User: The target is a bacterial transcription regulator AsnC/Lrp ligand binding domain-containing protein.

Target sequence: MREQVLAIIEKNSRINIKELAVILGVEEIDIANELKAMEEEGIICGYHTMIDWEKTSIEKVTALIEVRITPQRGQGYDKIAERIYKYPEVNSVYLISGGYDLLVTLEGKSLKSVSTFVSDKLSTLEGVLSTATHFILKKYKDHGTILTKKYEDTREKVTP

Starting minibinder: MSEIKLTREEFLKLLDELQEILKEQVENGEEARVILYAFFENGKLVFRLYVYIYGKYYVFFYEQ

A model of the two together, with the target as the first chain:
């Protein structure tokens, strides 16, 4: 049951307990208890809303930043990663198996704000040797959500 | 391909202009590339911006 609940809510976090109970053929109380348990255990560690900002008047810029780290005695990747992920602009930090050590994603209001974050906060961190920032020009799919679906323009044609 | 040295203020202004250009390039299905490198060179933190737009490459940089 636990794995089945997780598979469903990963794709639909707004599904209610009644709907889950019908889908899985189980009692609502059992689902409620399982969800609570998974949240308390940290198996469910958060909920996130996927927004296509291009369909709004708000500008958002997403950057992918590859970070090369100079090894430090007594310091591992975890410590530098922690310093990075504590910045609220940072959406993710991954240890990667490539020519760079960490992959960082962040959101800002503009290319300028992203560049300022890199210059003032990221590149000045002890242990950061160099960075390479790629600006996301268009998001097609993100965390399993397709972002290229066009809005159907039926509301602009209002005819009584 | 020549590199153009900018002040920090000029560099930030360029990024604002570039943002609008990149949006237009994407909307028109045209190729665009932008990469910002930051690294230490001779004890200075250097920011080097590589841009491909309108079929041409540009390189801008500033030092901090």
């Amino acid at each position: 049951m636990r794995e089945q609940v997780l598979a469903i809510i990963e794709k639909n976090s707004r599904i209610n307990i009644k709907e889950l109970a019908v889908i899985l053929g189980v009692e609502e109380i059992d689902i409620a208890n399982e969800l609570k348990a998974m949240e308390e255990e940290g198996i469910i560690c958060g909920y996130h809303t996927m927004i296509d900002w291009e369909k709004t008047s708000i500008e958002k810029v997403t950057a992918l930043i590859e970070v090369r780290i100079t090894p430090q005695r007594g310091q591992g990747y975890d410590k530098i990663a922690e310093r990075i992920y504590k910045y609220p602009e940072v959406n993710s930090v991954y240890l990667i198996s490539g020519g760079y050590d960490l992959l960082v994603t962040l959101e800002g209001k503009s290319l300028k704000s992203v560049s300022t974050f890199v210059s003032d906060k990221l590149s000045t961190l002890e242990g950061v040797l160099s960075t390479a920032t790629h600006f996301i020009l268009k998001k097609y799919k993100d965390h399993g959500t397709i972002l290229t679906k066009k809005y159907e323009d039926t509301r602009e044609k209002v005819t009584p | 391909m020549s590199e153009i040295k900018l002040t920090r203020e000029e560099f930030l202004k360029l990024l604002d202009e570039l943002q609008e250009i990149l949006k237009e390039q994407v909307e028109n299905g045209e190729e665009a590339r932008v990469i910002l490198y930051a690294f230490f060179e001779n004890g200075k933190l250097v920011f080097r911006l590589y841009v491909y737009i309108y079929g041409k490459y540009y390189v801008f940089f500033y030092e901090q």

Advisor: Every structure and outcome here is a computed prediction, not a laboratory measurement.

User: The first candidate makes K23E and V34Q in the binder. Lys23, on the helix, forms a salt bridge with target Glu59, and Val34, on strand 2, rests against target Phe135. True or false: the pair would cost some predicted binding.

Advisor: True, binding is predicted to fall. Gln34 keeps the contact and hydrogen-bonds to the backbone of target Phe135, but Glu23 puts a negative charge near target Glu59. Either repulsion or polarity beside an aromatic ring could be responsible. The starting design remains the template for further mutations.

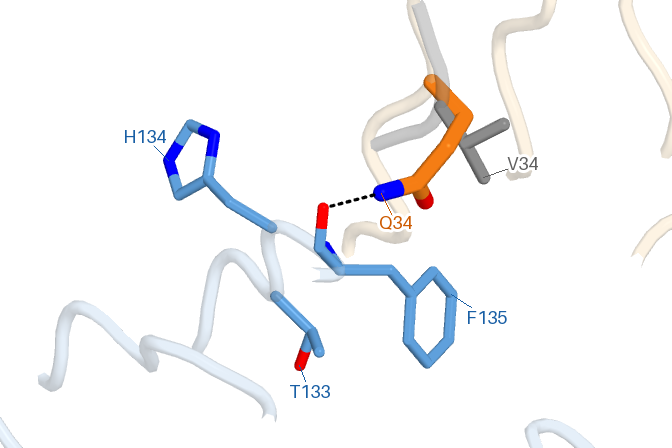
V34Q beside target Thr133, His134 and Phe135, with the old side chain gray, the new one orange and target residues blue. Throughout, dashed lines are the polar contacts of just the one model drawn; the text follows the consensus of the predictions, so the two can differ.

User: Say we engineer Y37V and A38N into strand 2, where Tyr37 touches target Ala132 and Ala38 pairs its backbone with target Thr131. Gain, loss, or no real change?

Advisor: A predicted loss. Both contacts persist, and Asn38 adds a hydrogen bond to target Ser123. Valine may cover less surface than tyrosine, or asparagine may be costly to bury.

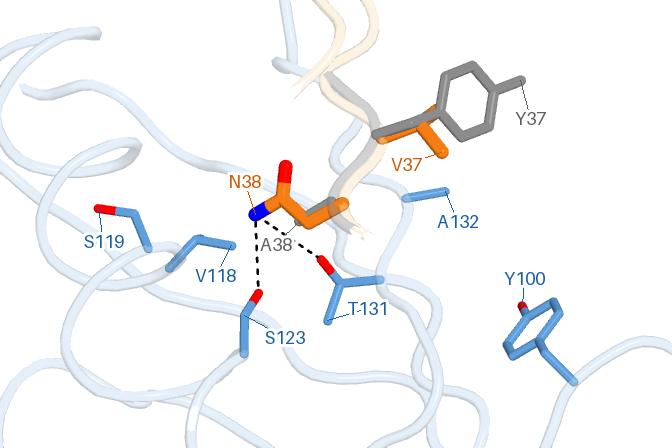
Y37V and A38N, with target residues including Ser123, Thr131 and Ala132.

User: Gln64, ending strand 4, only grazes target Ser119 and Asp120. Could Q64N cost the binder some grip?

Advisor: No, the modelled grip stays as before. Asn64 has no lasting target contact, but there was probably little to lose. The template keeps Gln64.

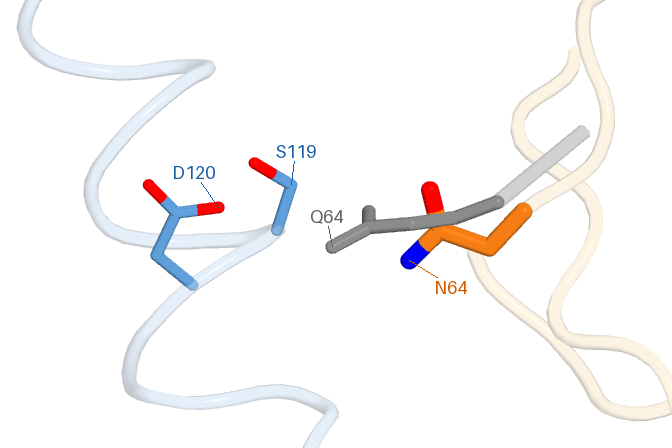
Q64N with target Ser119 and Asp120.

User: Next come L12D and F40W. Leu12, on the helix, leans on target Lys112, while Phe40, on strand 2, brushes target Ser123, Val128 and Leu129. True or false: this costs binding.

Advisor: False; it gains predicted binding and becomes the template. Asp12 still touches target Lys112, and Trp40 lies against target Leu129 and hydrogen-bonds to the backbone of target Ser123. An acid may suit the nearby lysine, and tryptophan offers more surface and a ring NH, but neither mutation can take sole credit.

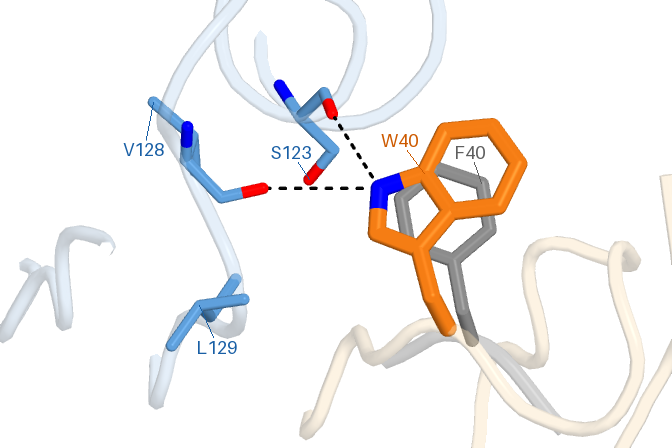
F40W with target Ser123, Val128 and Leu129.

User: Say we introduce F61Y on strand 4, where Phe61 makes no regular target contact. Gain, loss, or neither?

Advisor: No real change is predicted. Tyr61 also stays off the target, so its hydroxyl presumably finds no partner there. Phe61 stays.

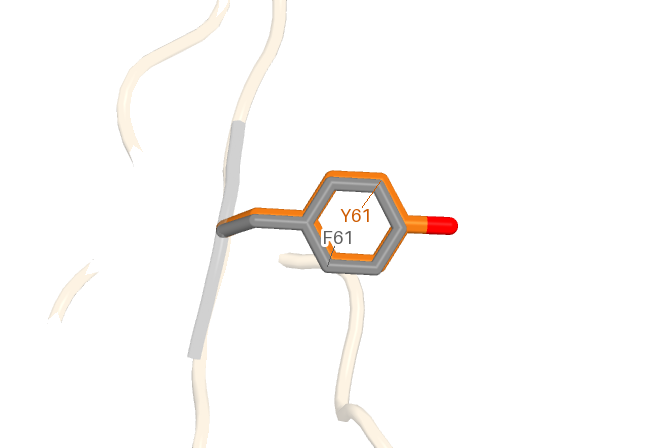
F61Y, with no target residue close enough to draw.

User: On the helix, Asp12 contacts target Lys112 and Leu18 skims target Leu111. Could D12E with L18K loosen the grip?

Advisor: Yes, the computed grip loosens. Glu12 keeps its contact, but Lys18 makes none. Binder Leu22 also loses target Leu137, and binder Phe39 loses target Ser130. A charge at 18 might unsettle the helix's seating, though the longer acid could contribute.

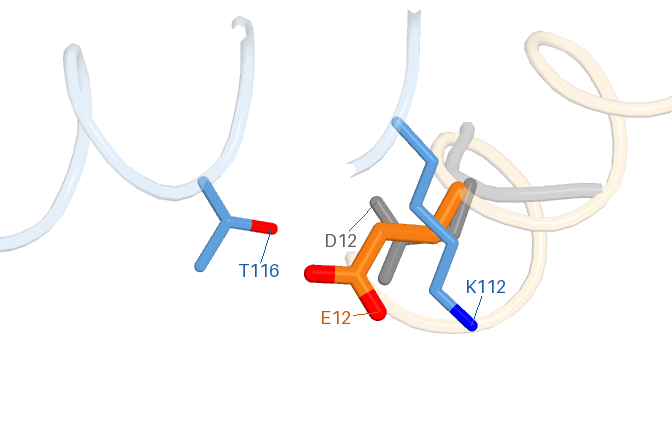
D12E with target Lys112 and Thr116.

User: True or false: V34A, trimming the valine that meets target Phe135, would cost binding.

Advisor: False; predicted binding is retained. Ala34 only brushes target Thr133, His134 and Phe135, suggesting that valine's bulk is dispensable. The template keeps Val34.

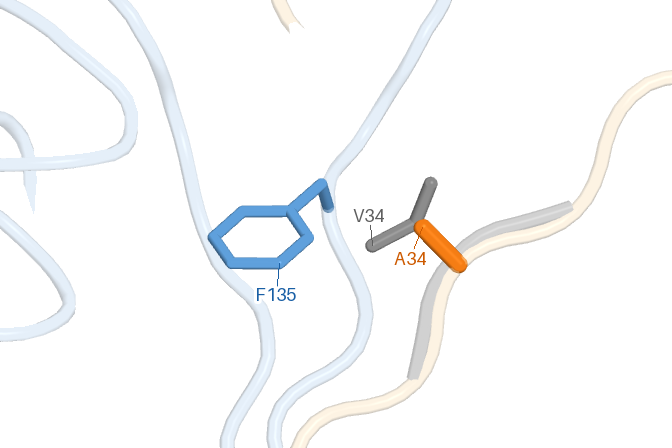
V34A with target Phe135.

User: Say we make V51A on strand 3, where Val51 has no lasting target contact. Gain, loss, or no real change?

Advisor: No real change in the prediction. Ala51 is likewise off the interface, which probably explains the tolerance, although binder Phe39 loses touch with target Ser130. The mutation is not kept.

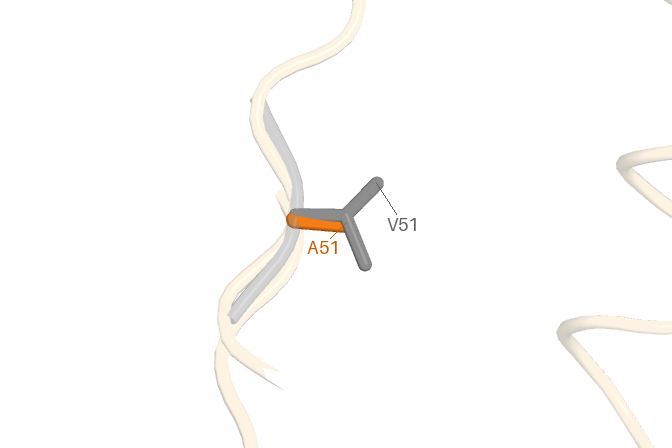
V51A, with no target residue near enough to show.

User: Could Y37Q, replacing the tyrosine against target Ala132, cost some grip?

Advisor: Yes, the predicted grip loosens. Gln37 still touches target Ala132, so the contacts don't explain it. Together with the earlier valine candidate, it hints that a broad aromatic side chain suits this position.

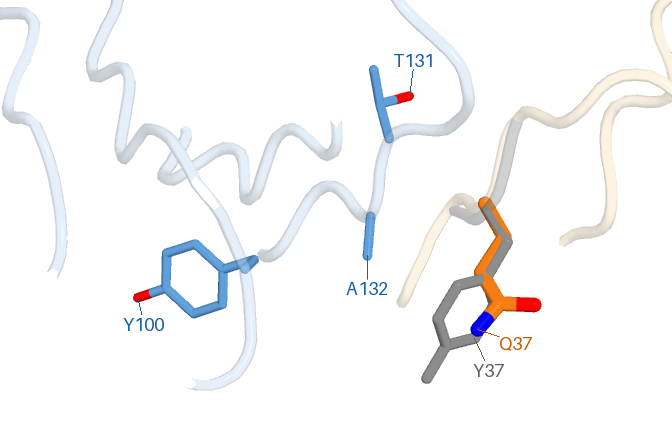
Y37Q with target Tyr100, Thr131 and Ala132.

User: Ser2 sits in a binder loop with no regular target contact. True or false: S2P would cost binding.

Advisor: False; binding is expected to hold. Pro2 stays off the target too. Binder Phe39's contact and Trp40's hydrogen bond drop out, suggesting that neither is essential. The template is unchanged.

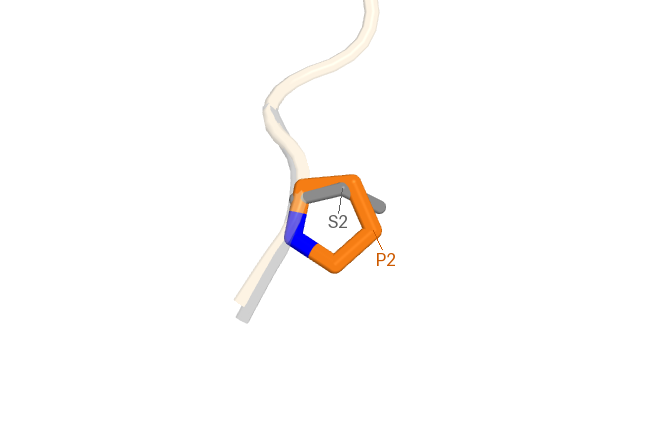
S2P, with no target residue within drawing distance.

User: Say we combine K23E and L36I. Lys23 has its salt bridge to target Glu59, and Leu36, on strand 2, touches target Ser115 and pairs its backbone with target Thr133. Gain, loss, or neither?

Advisor: No real change is computed, so the template stands. Ile36 keeps the backbone pairing and now meets target Phe135, while Glu23 again faces a like charge. Either the salt bridge matters little or isoleucine offsets its loss.

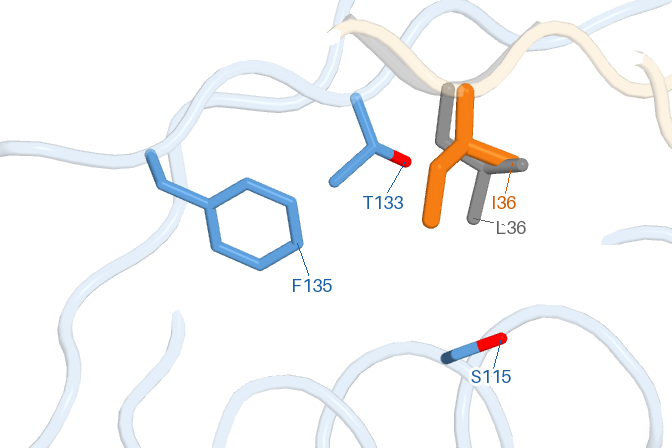
L36I with target Ser115, Thr133 and Phe135.

User: On strand 2, Val34 contacts target Phe135 and Phe39 contacts target Ser130. Could V34R with F39Y weaken the grip?

Advisor: Yes, the modelled grip loosens greatly. Tyr39 keeps its contact, while Arg34 lies against target Leu111 and Phe135. Binder Leu22 loses target Leu137, and Trp40's hydrogen bond disappears. A bulky charge in that hydrophobic patch is a plausible cause, though this pair alone cannot settle it.

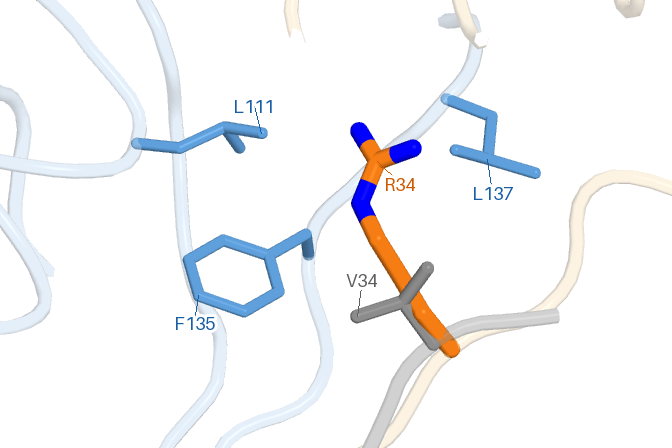
V34R with target Leu111, Phe135 and Leu137.

User: True or false: F39Y alone, changing the ring against target Ser130, would cost binding.

Advisor: False; predicted binding is retained, and Tyr39 makes the same contact. That points to Arg34 as the main problem in the previous candidate. The template keeps Phe39.

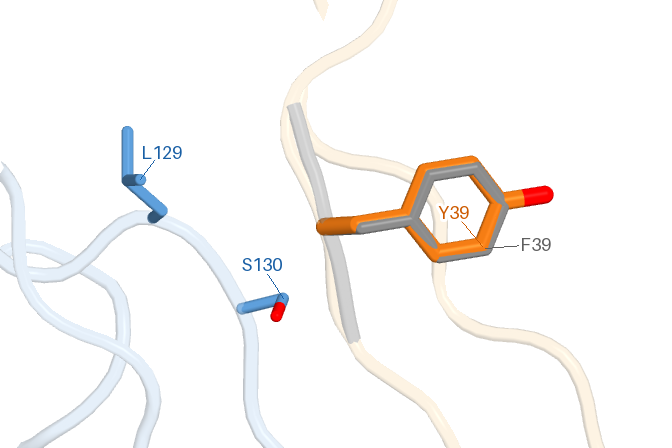
F39Y with target Leu129 and Ser130.

User: Say we put V26W into the helix, where Val26 nestles against target Leu137. Gain, loss, or no real change?

Advisor: A predicted loss. Trp26 meets target Lys138 instead, and binder Leu22 also parts from target Leu137. The ring is probably too large to preserve that hydrophobic cluster.

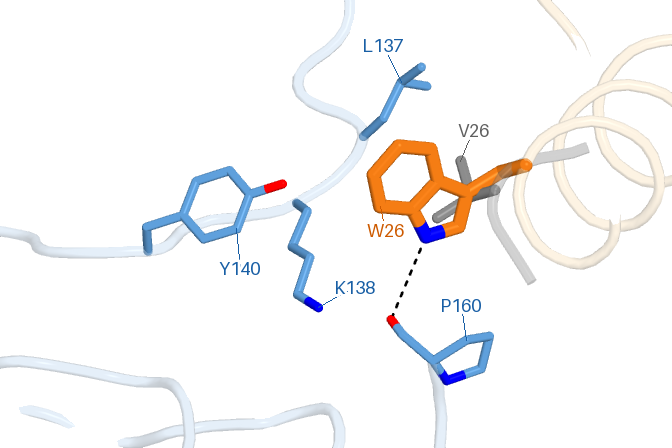
V26W with target Leu137, Lys138, Tyr140 and Pro160.

User: Asp16, on the helix, forms a salt bridge with target Lys112, and Leu36 contacts target Ser115 and Thr133. Could D16K with L36K cost some grip?

Advisor: Yes, the computed grip loosens sharply. Lys16 still touches target Lys112, but the salt bridge is gone, and binder Leu15 loses target Leu111. Lys36 keeps the backbone pairing and hydrogen-bonds to target Ser115 and Ser119. Those bonds probably cannot repay reversing one charge and burying another, though each mutation's share is unknown.

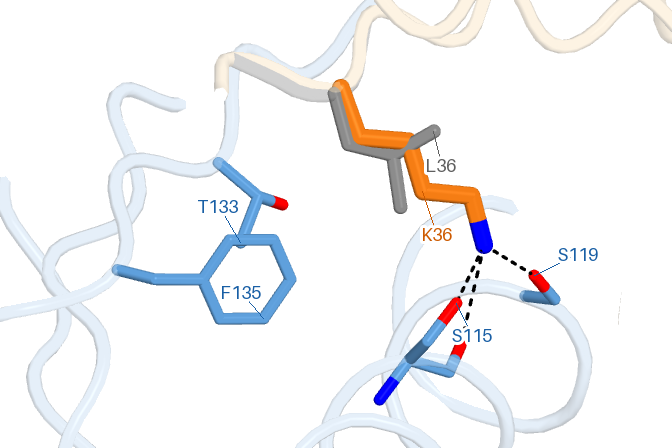
L36K with target Ser115, Ser119, Thr133 and Phe135.

User: Phe47, on strand 3, presses against target Ser119. True or false: F47V would cost binding.

Advisor: False; predicted binding improves, and this becomes the template. Val47 only grazes target Ser119, but binder Leu45 now touches that serine and binder Tyr62 hydrogen-bonds to it. Binder Leu36 also settles against target Thr133. Removing the ring may let its neighbours sit closer.

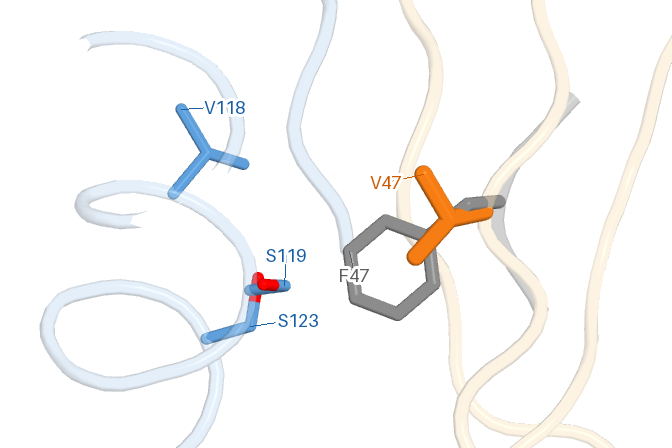
F47V with target Val118, Ser119 and Ser123.

User: Say we engineer L15K and L45E. Leu15, on the helix, lies against target Leu111 and Lys112, and Leu45, on strand 3, against target Ser119 and Ser123. Gain, loss, or neither?

Advisor: A large predicted loss. Lys15 hydrogen-bonds to target Ser115 but remains beside the target's leucine and lysine. Glu45 hydrogen-bonds to target Ser123 but sits near target Asp120. Each mutation trades a hydrophobic side chain for a charge near a like charge, so either could be costly.

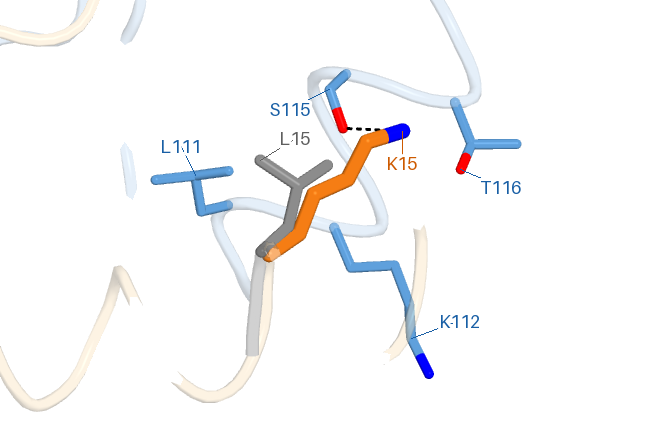
L15K with target Leu111, Lys112, Ser115 and Thr116.

User: Lys56, on strand 4, has no lasting target contact. Could K56R cost some grip?

Advisor: No, the predicted grip stays as before. Arg56 keeps the charge and remains off the interface, which likely explains it. Binder Gln64 gains a hydrogen bond to target Asp120 without evident benefit, and the template keeps Lys56.

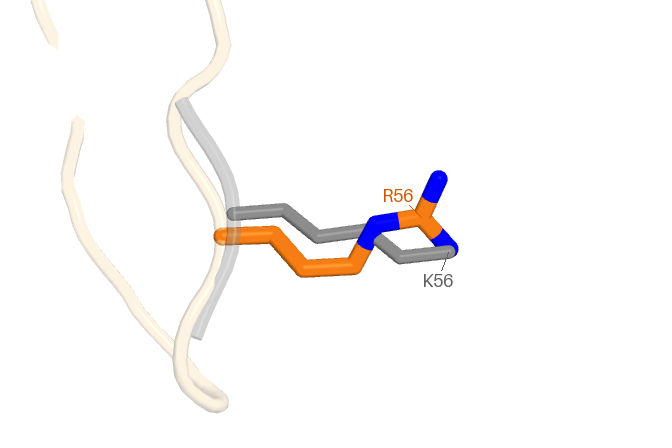
K56R, with no target residue close enough to appear.

User: Which design comes out best overall?

Advisor: The template carrying L12D, F40W and F47V. It is predicted to bind far better than the start, and its interface is modelled with confidence.

Final sequence: MSEIKLTREEFDKLLDELQEILKEQVENGEEARVILYAFWENGKLVVRLYVYIYGKYYVFFYEQ

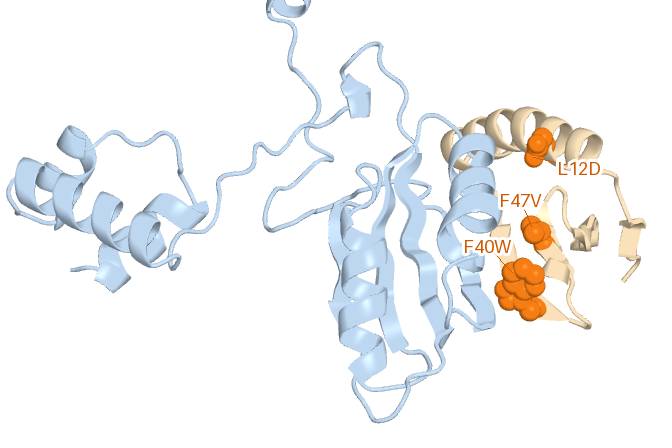
The final complex, with the target pale blue, the binder pale orange and side chains that differ from the start as orange spheres.

User: What does this target want from a binder?

Advisor: The predictions favor a strand that pairs with the target's own, joining the backbones of binder 36 and 38 to target Thr133 and Thr131. Along it, they favor a small nonpolar residue at 34, leucine or perhaps isoleucine at 36, and tyrosine at 37, with either phenylalanine or tyrosine at 39. Binder Trp40 and Asp12 are favored as a pair. On the next strand, valine beats phenylalanine at 47, apparently letting binder Leu45 and Tyr62 reach target Ser119.

On the helix, the favored design sets Leu15 against target Leu111, and Leu22 and a compact Val26 against target Leu137. Binder Asp16 forms a salt bridge with target Lys112. Binder Arg8 pairs with target Asp120 and binder Gln19 hydrogen-bonds to target Glu59, though no candidate tests either.

The predictions argue against tryptophan at 26, glutamine at 37 and arginine at 34. On the evidence of paired mutations, they also discourage charges in place of binder leucines 15, 18, 36 and 45, and reversing the charge at 16. Extra hydrogen bonds are a poor guide here, since several candidates gain them and still lose predicted binding.